# Reading a LytTR-domain interface, one mutation at a time

The target is an HTH LytTR-type domain-containing protein from *Putridiphycobacter roseus*, and the chain shown may be only one domain of it. LytTR domains are best known as DNA-binding modules in bacterial regulators. The binder is a minibinder of 68 residues. Every structure and every binding effect described here is computed; none has been measured.

Target sequence: MTYRITNDSIIVSRSSMFLTIDSIIRKDTILYKAKVDYNTIDNIDSLQLTNLRNDYYNKCILITSGNEYFVSIKTKKGVKSIHLHHYYLKQVEDLIAEINKLLPEKYAVRYLSEATEQNCN

Starting design: MPSALEKLKEPYEITVGGSRFELRREGDFYVFERLSGSRAALEEAMTRAEMSFEPENAEDFFLYLEVR

The starting design sits on the target mainly through two strands and a helix. Strand 3, around F29 to R34, pairs backbone to backbone with the target's D22, I24 and R26. Strand 4, from F62 to R68, does the same with two stretches of the target, one running from M1 to I5 and the other from N67 to K74. Between these strands in sequence, helix 1 brings L42 and M46 against the target's I24.

The middle of the interface is greasy: the binder's F61, F62 and L63 meet the target's I5, I41, I44, I73 and L95. Charge appears nearer the edges, where the binder's E6 pairs with the target's R4 and the binder's R34 with the target's D22. Each design below changes the best one so far, called the template.

## R39F

What does an aromatic ring do at position 39, in the loop before helix 1? Computed binding hardly changes, and the template stays as it is. The original R39 only grazes the target's I21. F39 settles against L19, D22, S23 and I24, while the binder's F53 gains contact with R26. In exchange, L5 leaves R26, E6 loses its salt bridge with R4, and E33 leaves S23. The new contacts may simply be offset by those lost elsewhere.

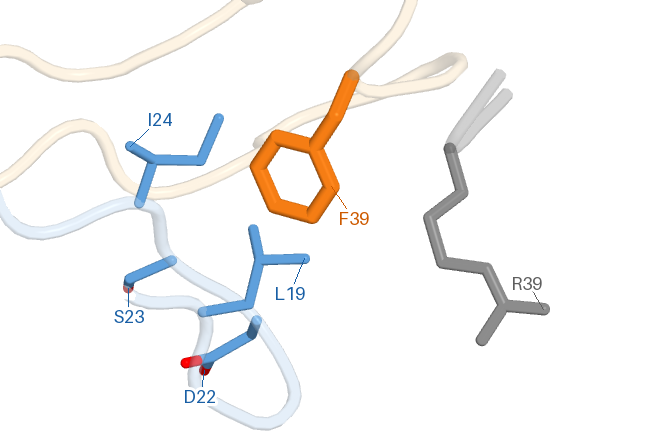
Close-up of R39F, with the old side chain in gray, the new one in orange, and the target's L19, D22, S23 and I24 in blue. Dashes in these pictures mark polar contacts in a single prediction; the text goes by what most predictions agree on, which may be fewer bonds.

## Y64Q

Does strand 4 need the aromatic ring of Y64? This design is predicted to bind about as tightly as the template, which is kept. Y64 lies over the target's T2 and R4 and pairs through its backbone with S72. Q64 keeps all of that and adds a hydrogen bond to R4, although the neighboring E66 loses its contact with T2. Glutamine is polar and still long enough to reach R4, which probably makes up for the missing ring.

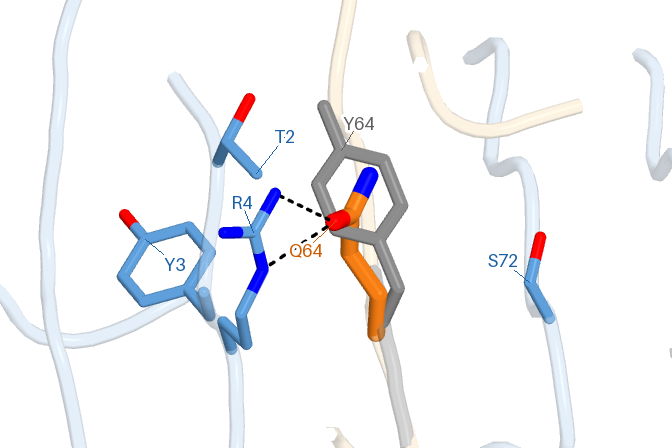
Close-up of Y64Q beside the target's T2, Y3, R4 and S72.

## R39W, L63V and E66V

How does the interface respond to a larger ring at 39 and valines at 63 and 66? Computed binding goes down, so the template is unchanged. In the template, L63 fills a greasy site formed by the target's I5, V71, I73 and L95, while E66 rests on T2 and F70. For the new design the modelling settles on no trustworthy arrangement, so the new contacts can't be read. Valine is smaller than leucine and may fill the site at 63 less well, but the three mutations came together and none can be singled out.

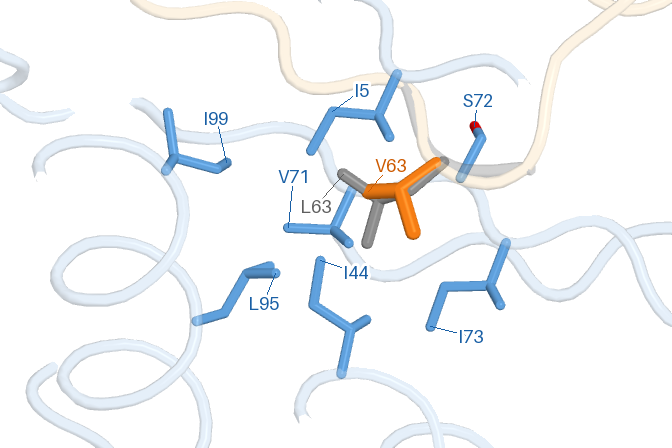
Close-up of L63V beside the target's I5, I44, V71, S72, I73, L95 and I99.

## F29M, R34P and L63M

Can strand 3 take a methionine at 29 and a proline at 34 while 63 also becomes methionine? The design comes out level with the template in computed binding and isn't carried forward. M29 keeps the contacts F29 had with the target's I25 and K27. P34 gives up both the backbone pairing and the salt bridge with D22, leaving the binder's E33 near that like-charged residue. M63 holds on to I5 and L95 and reaches I99, but leaves V71 and I73. R39 also gains a hydrogen bond to the backbone of T20. Methionine is nonpolar and similar in size to leucine, which may be why site 63 accepts it.

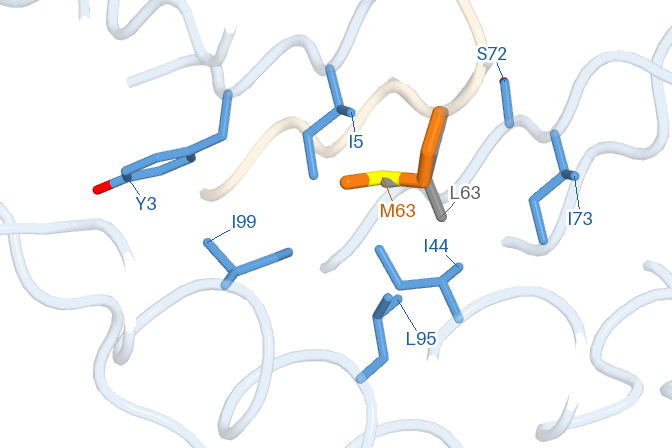
Close-up of L63M beside the target's Y3, I5, I44, S72, I73, L95 and I99.

## M46L, F62L and V67W

What if three nonpolar residues are exchanged for other nonpolar ones, at 46 in helix 1 and at 62 and 67 in strand 4? The design is predicted to bind more weakly, and the template stands. Before the change, M46 touches the target's I24, F62 covers I5, I41, I44 and D45, and V67 sits by Y3 and Y69. No reliable placement emerges for the new side chains. Tryptophan is much bulkier than valine and might crowd its site, but the combination doesn't show which mutation is at fault.

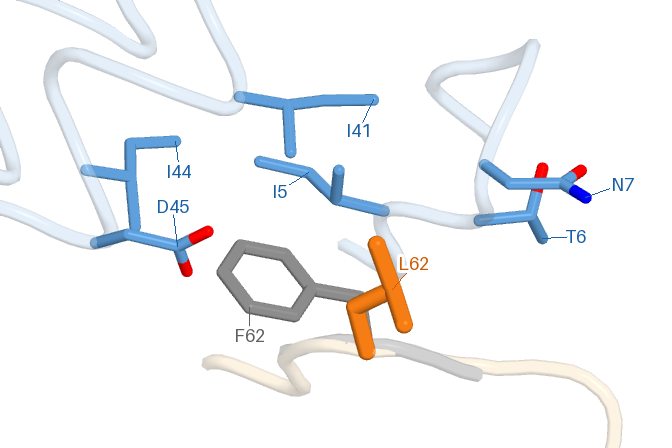
Close-up of F62L beside the target's I5, T6, N7, I41, I44 and D45.

## F62L

And if F62L is made alone? Computed binding is essentially unchanged, and the template remains. L62 keeps the backbone pairing with the target's I5 and K74. Its side chain moves from I5, I41, I44 and D45 to T6, N7 and I41, and the binder's D60 picks up a salt bridge with R4. Leucine is smaller than phenylalanine but still nonpolar, which is perhaps enough here. This also suggests that F62L by itself doesn't account for the drop in the previous design.

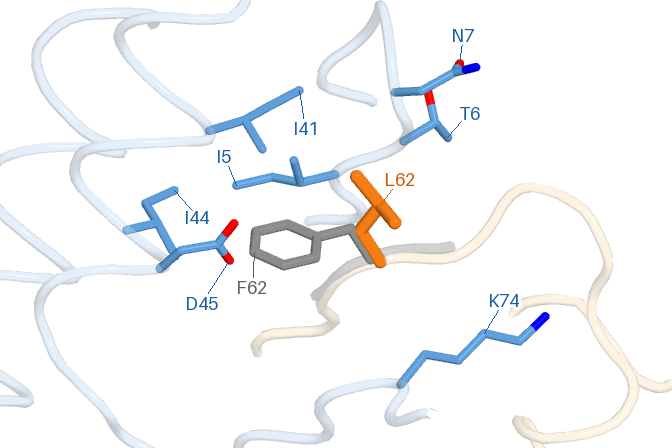
Close-up of F62L beside the target's I5, T6, N7, I41, I44, D45 and K74.

## F29R, Y30E and E50R

How does the interface take a reshuffling of charge, with arginine at 29 and 50 and glutamate at 30? The result is computed to be neutral, so the template is kept. R29 still touches the target's I25 but loses K27. E30 keeps its backbone bond with R26 and now lies against it, while R50 brings a like charge close to that same residue. Elsewhere, the binder's D28 forms a salt bridge with K27, and L5 leaves R26. The negative charge of E30 may offset the positive charge of R50 beside R26.

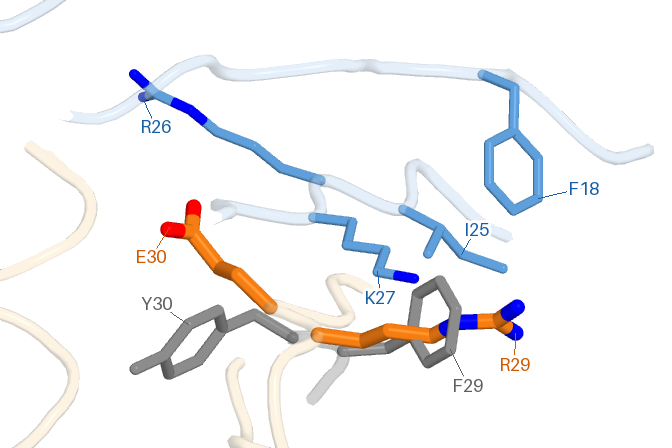
Close-up of Y30E and F29R beside the target's F18, I25, R26 and K27.

## M1Y

Can the binder's first residue be put to use? With tyrosine there, predicted binding stays about level and the template doesn't change. M1 sits in a loop and makes no lasting contact with the target. Y1 forms a hydrogen bond to S72, and the binder's P2 comes to rest on the target's D28. One polar contact at the end of the chain may simply add too little to show.

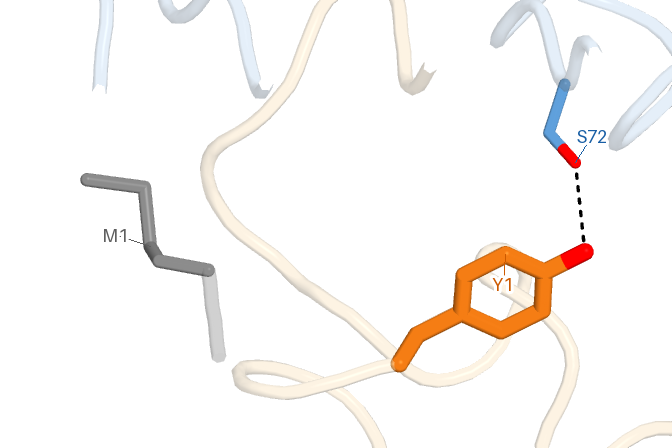
Close-up of M1Y beside the target's S72.

## L42E

Does helix 1 need a greasy residue at 42? Computed binding barely moves with glutamate, and the template is retained. L42 touches the target's S23 and I24; E42 keeps only I24. Around it, the binder's E50 takes over the salt bridge with R4 that E6 had made, M46 reaches R26, and M51 replaces F61 against S72. L5 also loses R26. A charge beside I24 looks like a poor match, so these rearrangements may be compensating for it.

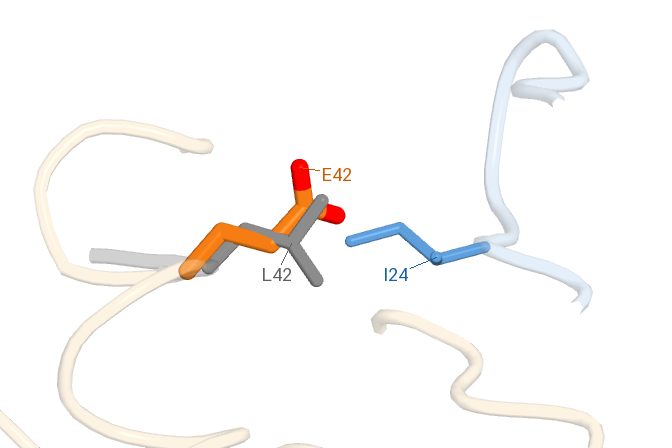
Close-up of L42E beside the target's I24.

## L63K

What does a positive charge do at position 63, in the middle of strand 4? Computed binding goes down, and the template stays in place. L63 sits among the target's I5, V71, I73 and L95, all nonpolar. The model finds no dependable position for K63. A charged lysine is probably a poor fit for such a greasy site, whereas the nonpolar methionine tried earlier was tolerated alongside two other mutations.

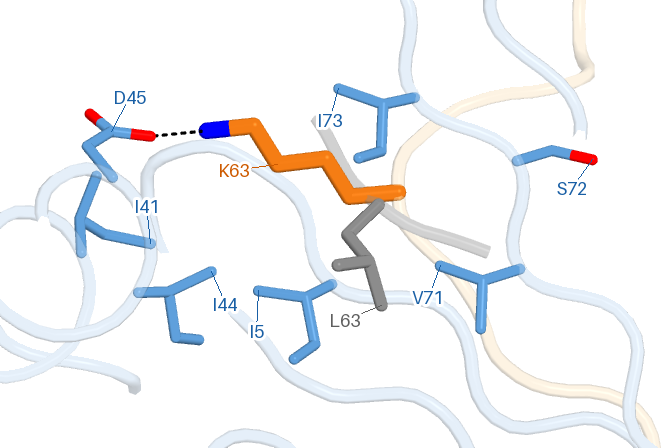
Close-up of L63K beside the target's I5, I41, I44, D45, V71, S72 and I73.

## E66M

Is glutamate the right residue at 66, near the end of strand 4? With methionine the design is predicted to bind more tightly, and it becomes the new template. Both side chains touch the target's T2 and F70, and both keep the backbone pairing with F70. Elsewhere, E50 replaces E6 as the salt-bridge partner of R4 but sits near the like-charged D28 of the target. M51 gains S72 as F61 loses it, and L5 leaves R26. Methionine is nonpolar, which may suit F70 better than a charge does.

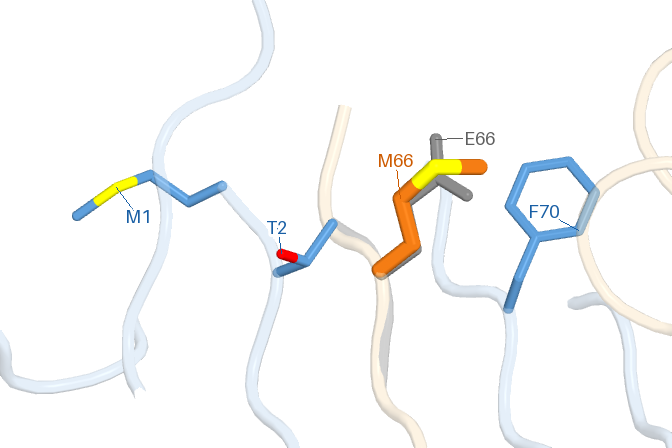
Close-up of E66M beside the target's M1, T2 and F70.

## F32V

Can the ring at 32, in strand 3, shrink to valine? Computed binding goes down, so the template with M66 is kept. V32 retains the backbone pairing with the target's I24. Its neighbor V31 gains contact with I25, while F61 loses T75 and L63 loses I99. These are small shifts, and they don't clearly explain the drop.

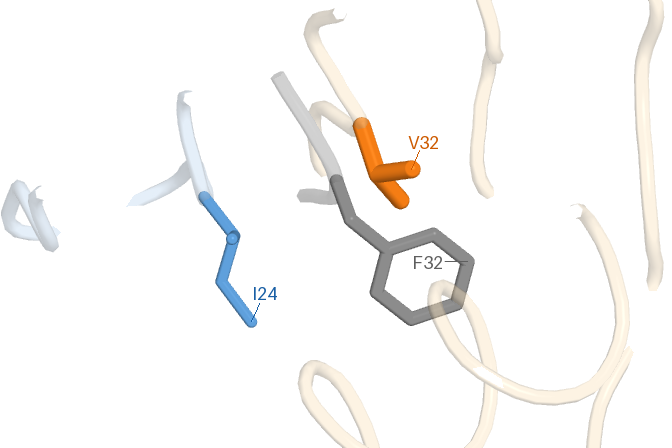
Close-up of F32V beside the target's I24.

## L5A, E54D and L63K

What happens when K63 returns with a smaller residue at 5 and a shorter acid at 54? Computed binding falls sharply, and the template is untouched. In the template, L5 only skims the target's R26 and D28, E54 forms a salt bridge with R4, and L63 sits among I5, I73, L95 and I99. Again the new side chains have no believable placement. The charge at 63 is a likely contributor, since L63K was unfavorable alone, but the shares of L5A and E54D remain unknown.

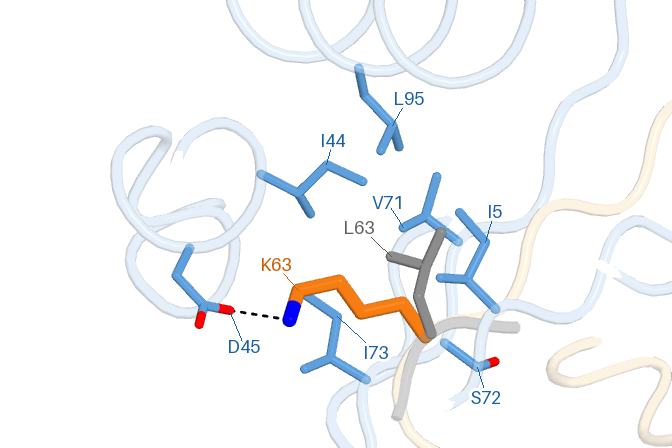
Close-up of L63K beside the target's I5, I44, D45, V71, S72, I73 and L95.

## P55A

Does it matter whether helix 1 carries proline or alanine at 55? This design is predicted to bind far more tightly, and it becomes the new template. The backbone of residue 55 bonds to the target's K74 in both cases, and A55 also rests against V79. The binder's E44 gains F70, while F62 loses T6 and R68 loses F70. A small nonpolar side chain suits V79, but so modest a change in contacts doesn't fully explain so large a gain.

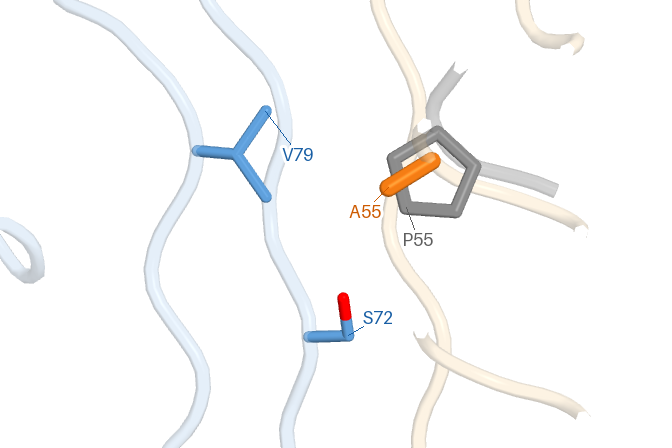
Close-up of P55A beside the target's S72 and V79.

## M66E

With A55 in place, can position 66 go back to glutamate? Computed binding drops by a wide margin, and the template keeps M66. E66 retains the backbone pairing with the target's F70 and touches T2, but its side chain no longer lies against F70. The binder's R68 also loses its salt bridge with the target's E68. New contacts, including a hydrogen bond from E59 to N7, don't make up the difference. As before, a charge seems to suit the space by F70 less well than a nonpolar side chain.

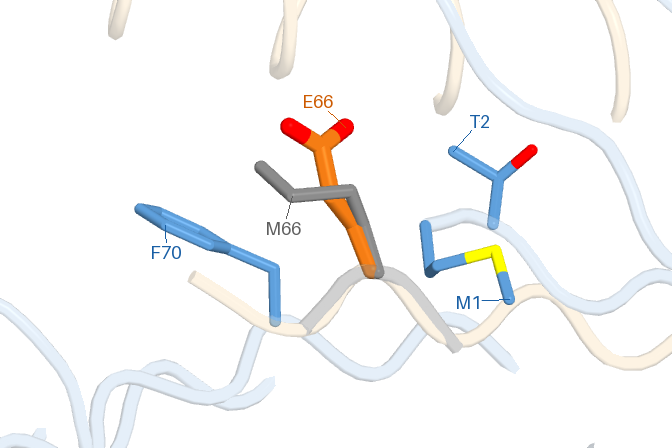
Close-up of M66E beside the target's M1, T2 and F70.

## F32V, E50V and M66E

What if E66 returns together with valines at 32 and 50? Computed binding goes up, and this design becomes the template. V32 keeps its backbone pairing with the target's I24 and now touches it with its side chain too. V50 gives up salt bridges with R4 and R26, along with the like charge near the target's D28, but still rests on R26. E66 now forms a salt bridge with R26. Losing E50 may leave R26 free to pair with E66. F32V and M66E were each unfavorable alone on earlier templates, so the gain belongs to the combination.

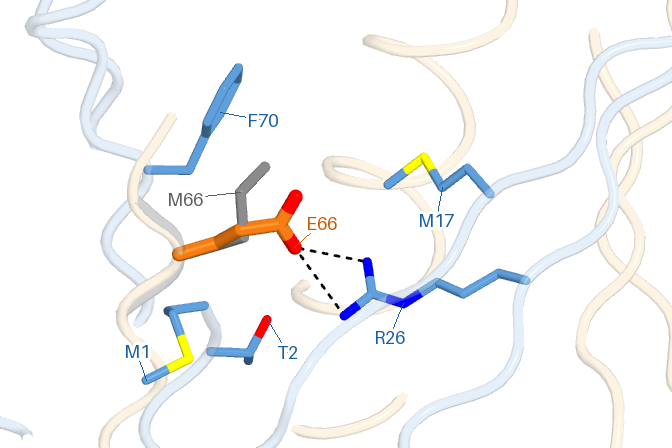
Close-up of M66E beside the target's M1, T2, M17, R26 and F70.

## E33K, L42I and D60G

Is there room to vary 33, 42 and 60 together? The design is predicted to bind about as well as the template, which is kept. K33, like E33, stays at the fringe of the target's D22 and S23. I42 holds S23 and I24 but loses L19 and D22, and G60 gives up D60's hydrogen bond to N7. Isoleucine is nonpolar like leucine, which may help 42 keep its hold on I24.

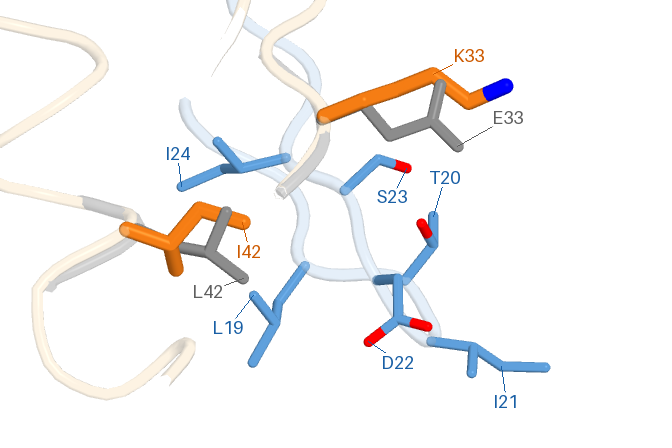
Close-up of L42I and E33K beside the target's L19, T20, I21, D22, S23 and I24.

## The best design

The best design overall is the one that joined F32V, E50V and M66E to P55A. Compared with the start, it carries V32, V50 and A55, with position 66 back to its original glutamate. It is predicted to bind far more tightly than the starting design.

Best design: MPSALEKLKEPYEITVGGSRFELRREGDFYVVERLSGSRAALEEAMTRAVMSFEAENAEDFFLYLEVR

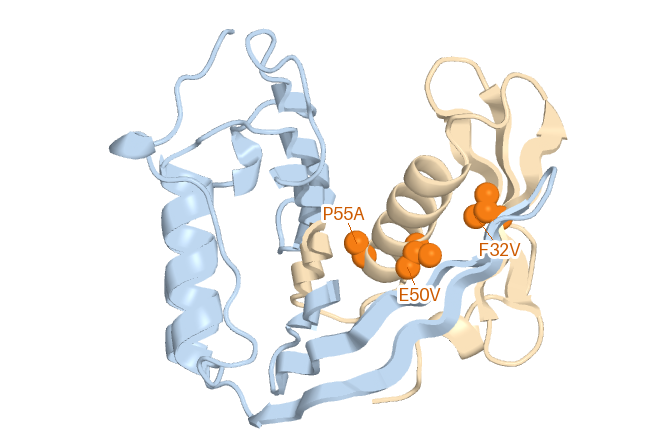
The whole final complex, with the target in pale blue, the binder in pale orange, and the side chains that differ from the start as orange spheres.

## What this target wants from a binder

The predictions favor a binder that pairs its strands with the target's backbone and fills the greasy ground between them. Position 63 is the clearest case. It calls for a sizeable nonpolar side chain to sit among I5, I73, L95 and I99. Leucine serves well, methionine is tolerated in company, and lysine is best avoided. Valine appeared only in a losing combination, so its case is open. Position 62 also favors a nonpolar residue, and either phenylalanine or leucine will do.

At 55, a small alanine against V79 is strongly preferred to proline, the largest gain from any single mutation here.

Position 66 depends on its surroundings. Methionine beats glutamate beside F70 while E50 is present, yet glutamate works in the best design, where V50 leaves R26 to it. Likewise, V32 is unfavorable alone but part of a favorable set. These positions are better tested together than judged one by one.

Acidic residues near R4 and R26 make sensible partners, as E54 and E66 do in the best design, though their separate worth is untested. Positions 1, 39, 42 and 64 tolerate the single changes tried, which makes them reasonable places to vary for other reasons. Above all, the predictions advise against putting a charge into the greasy center, and against assuming that a mutation will behave the same way once its neighbors have changed.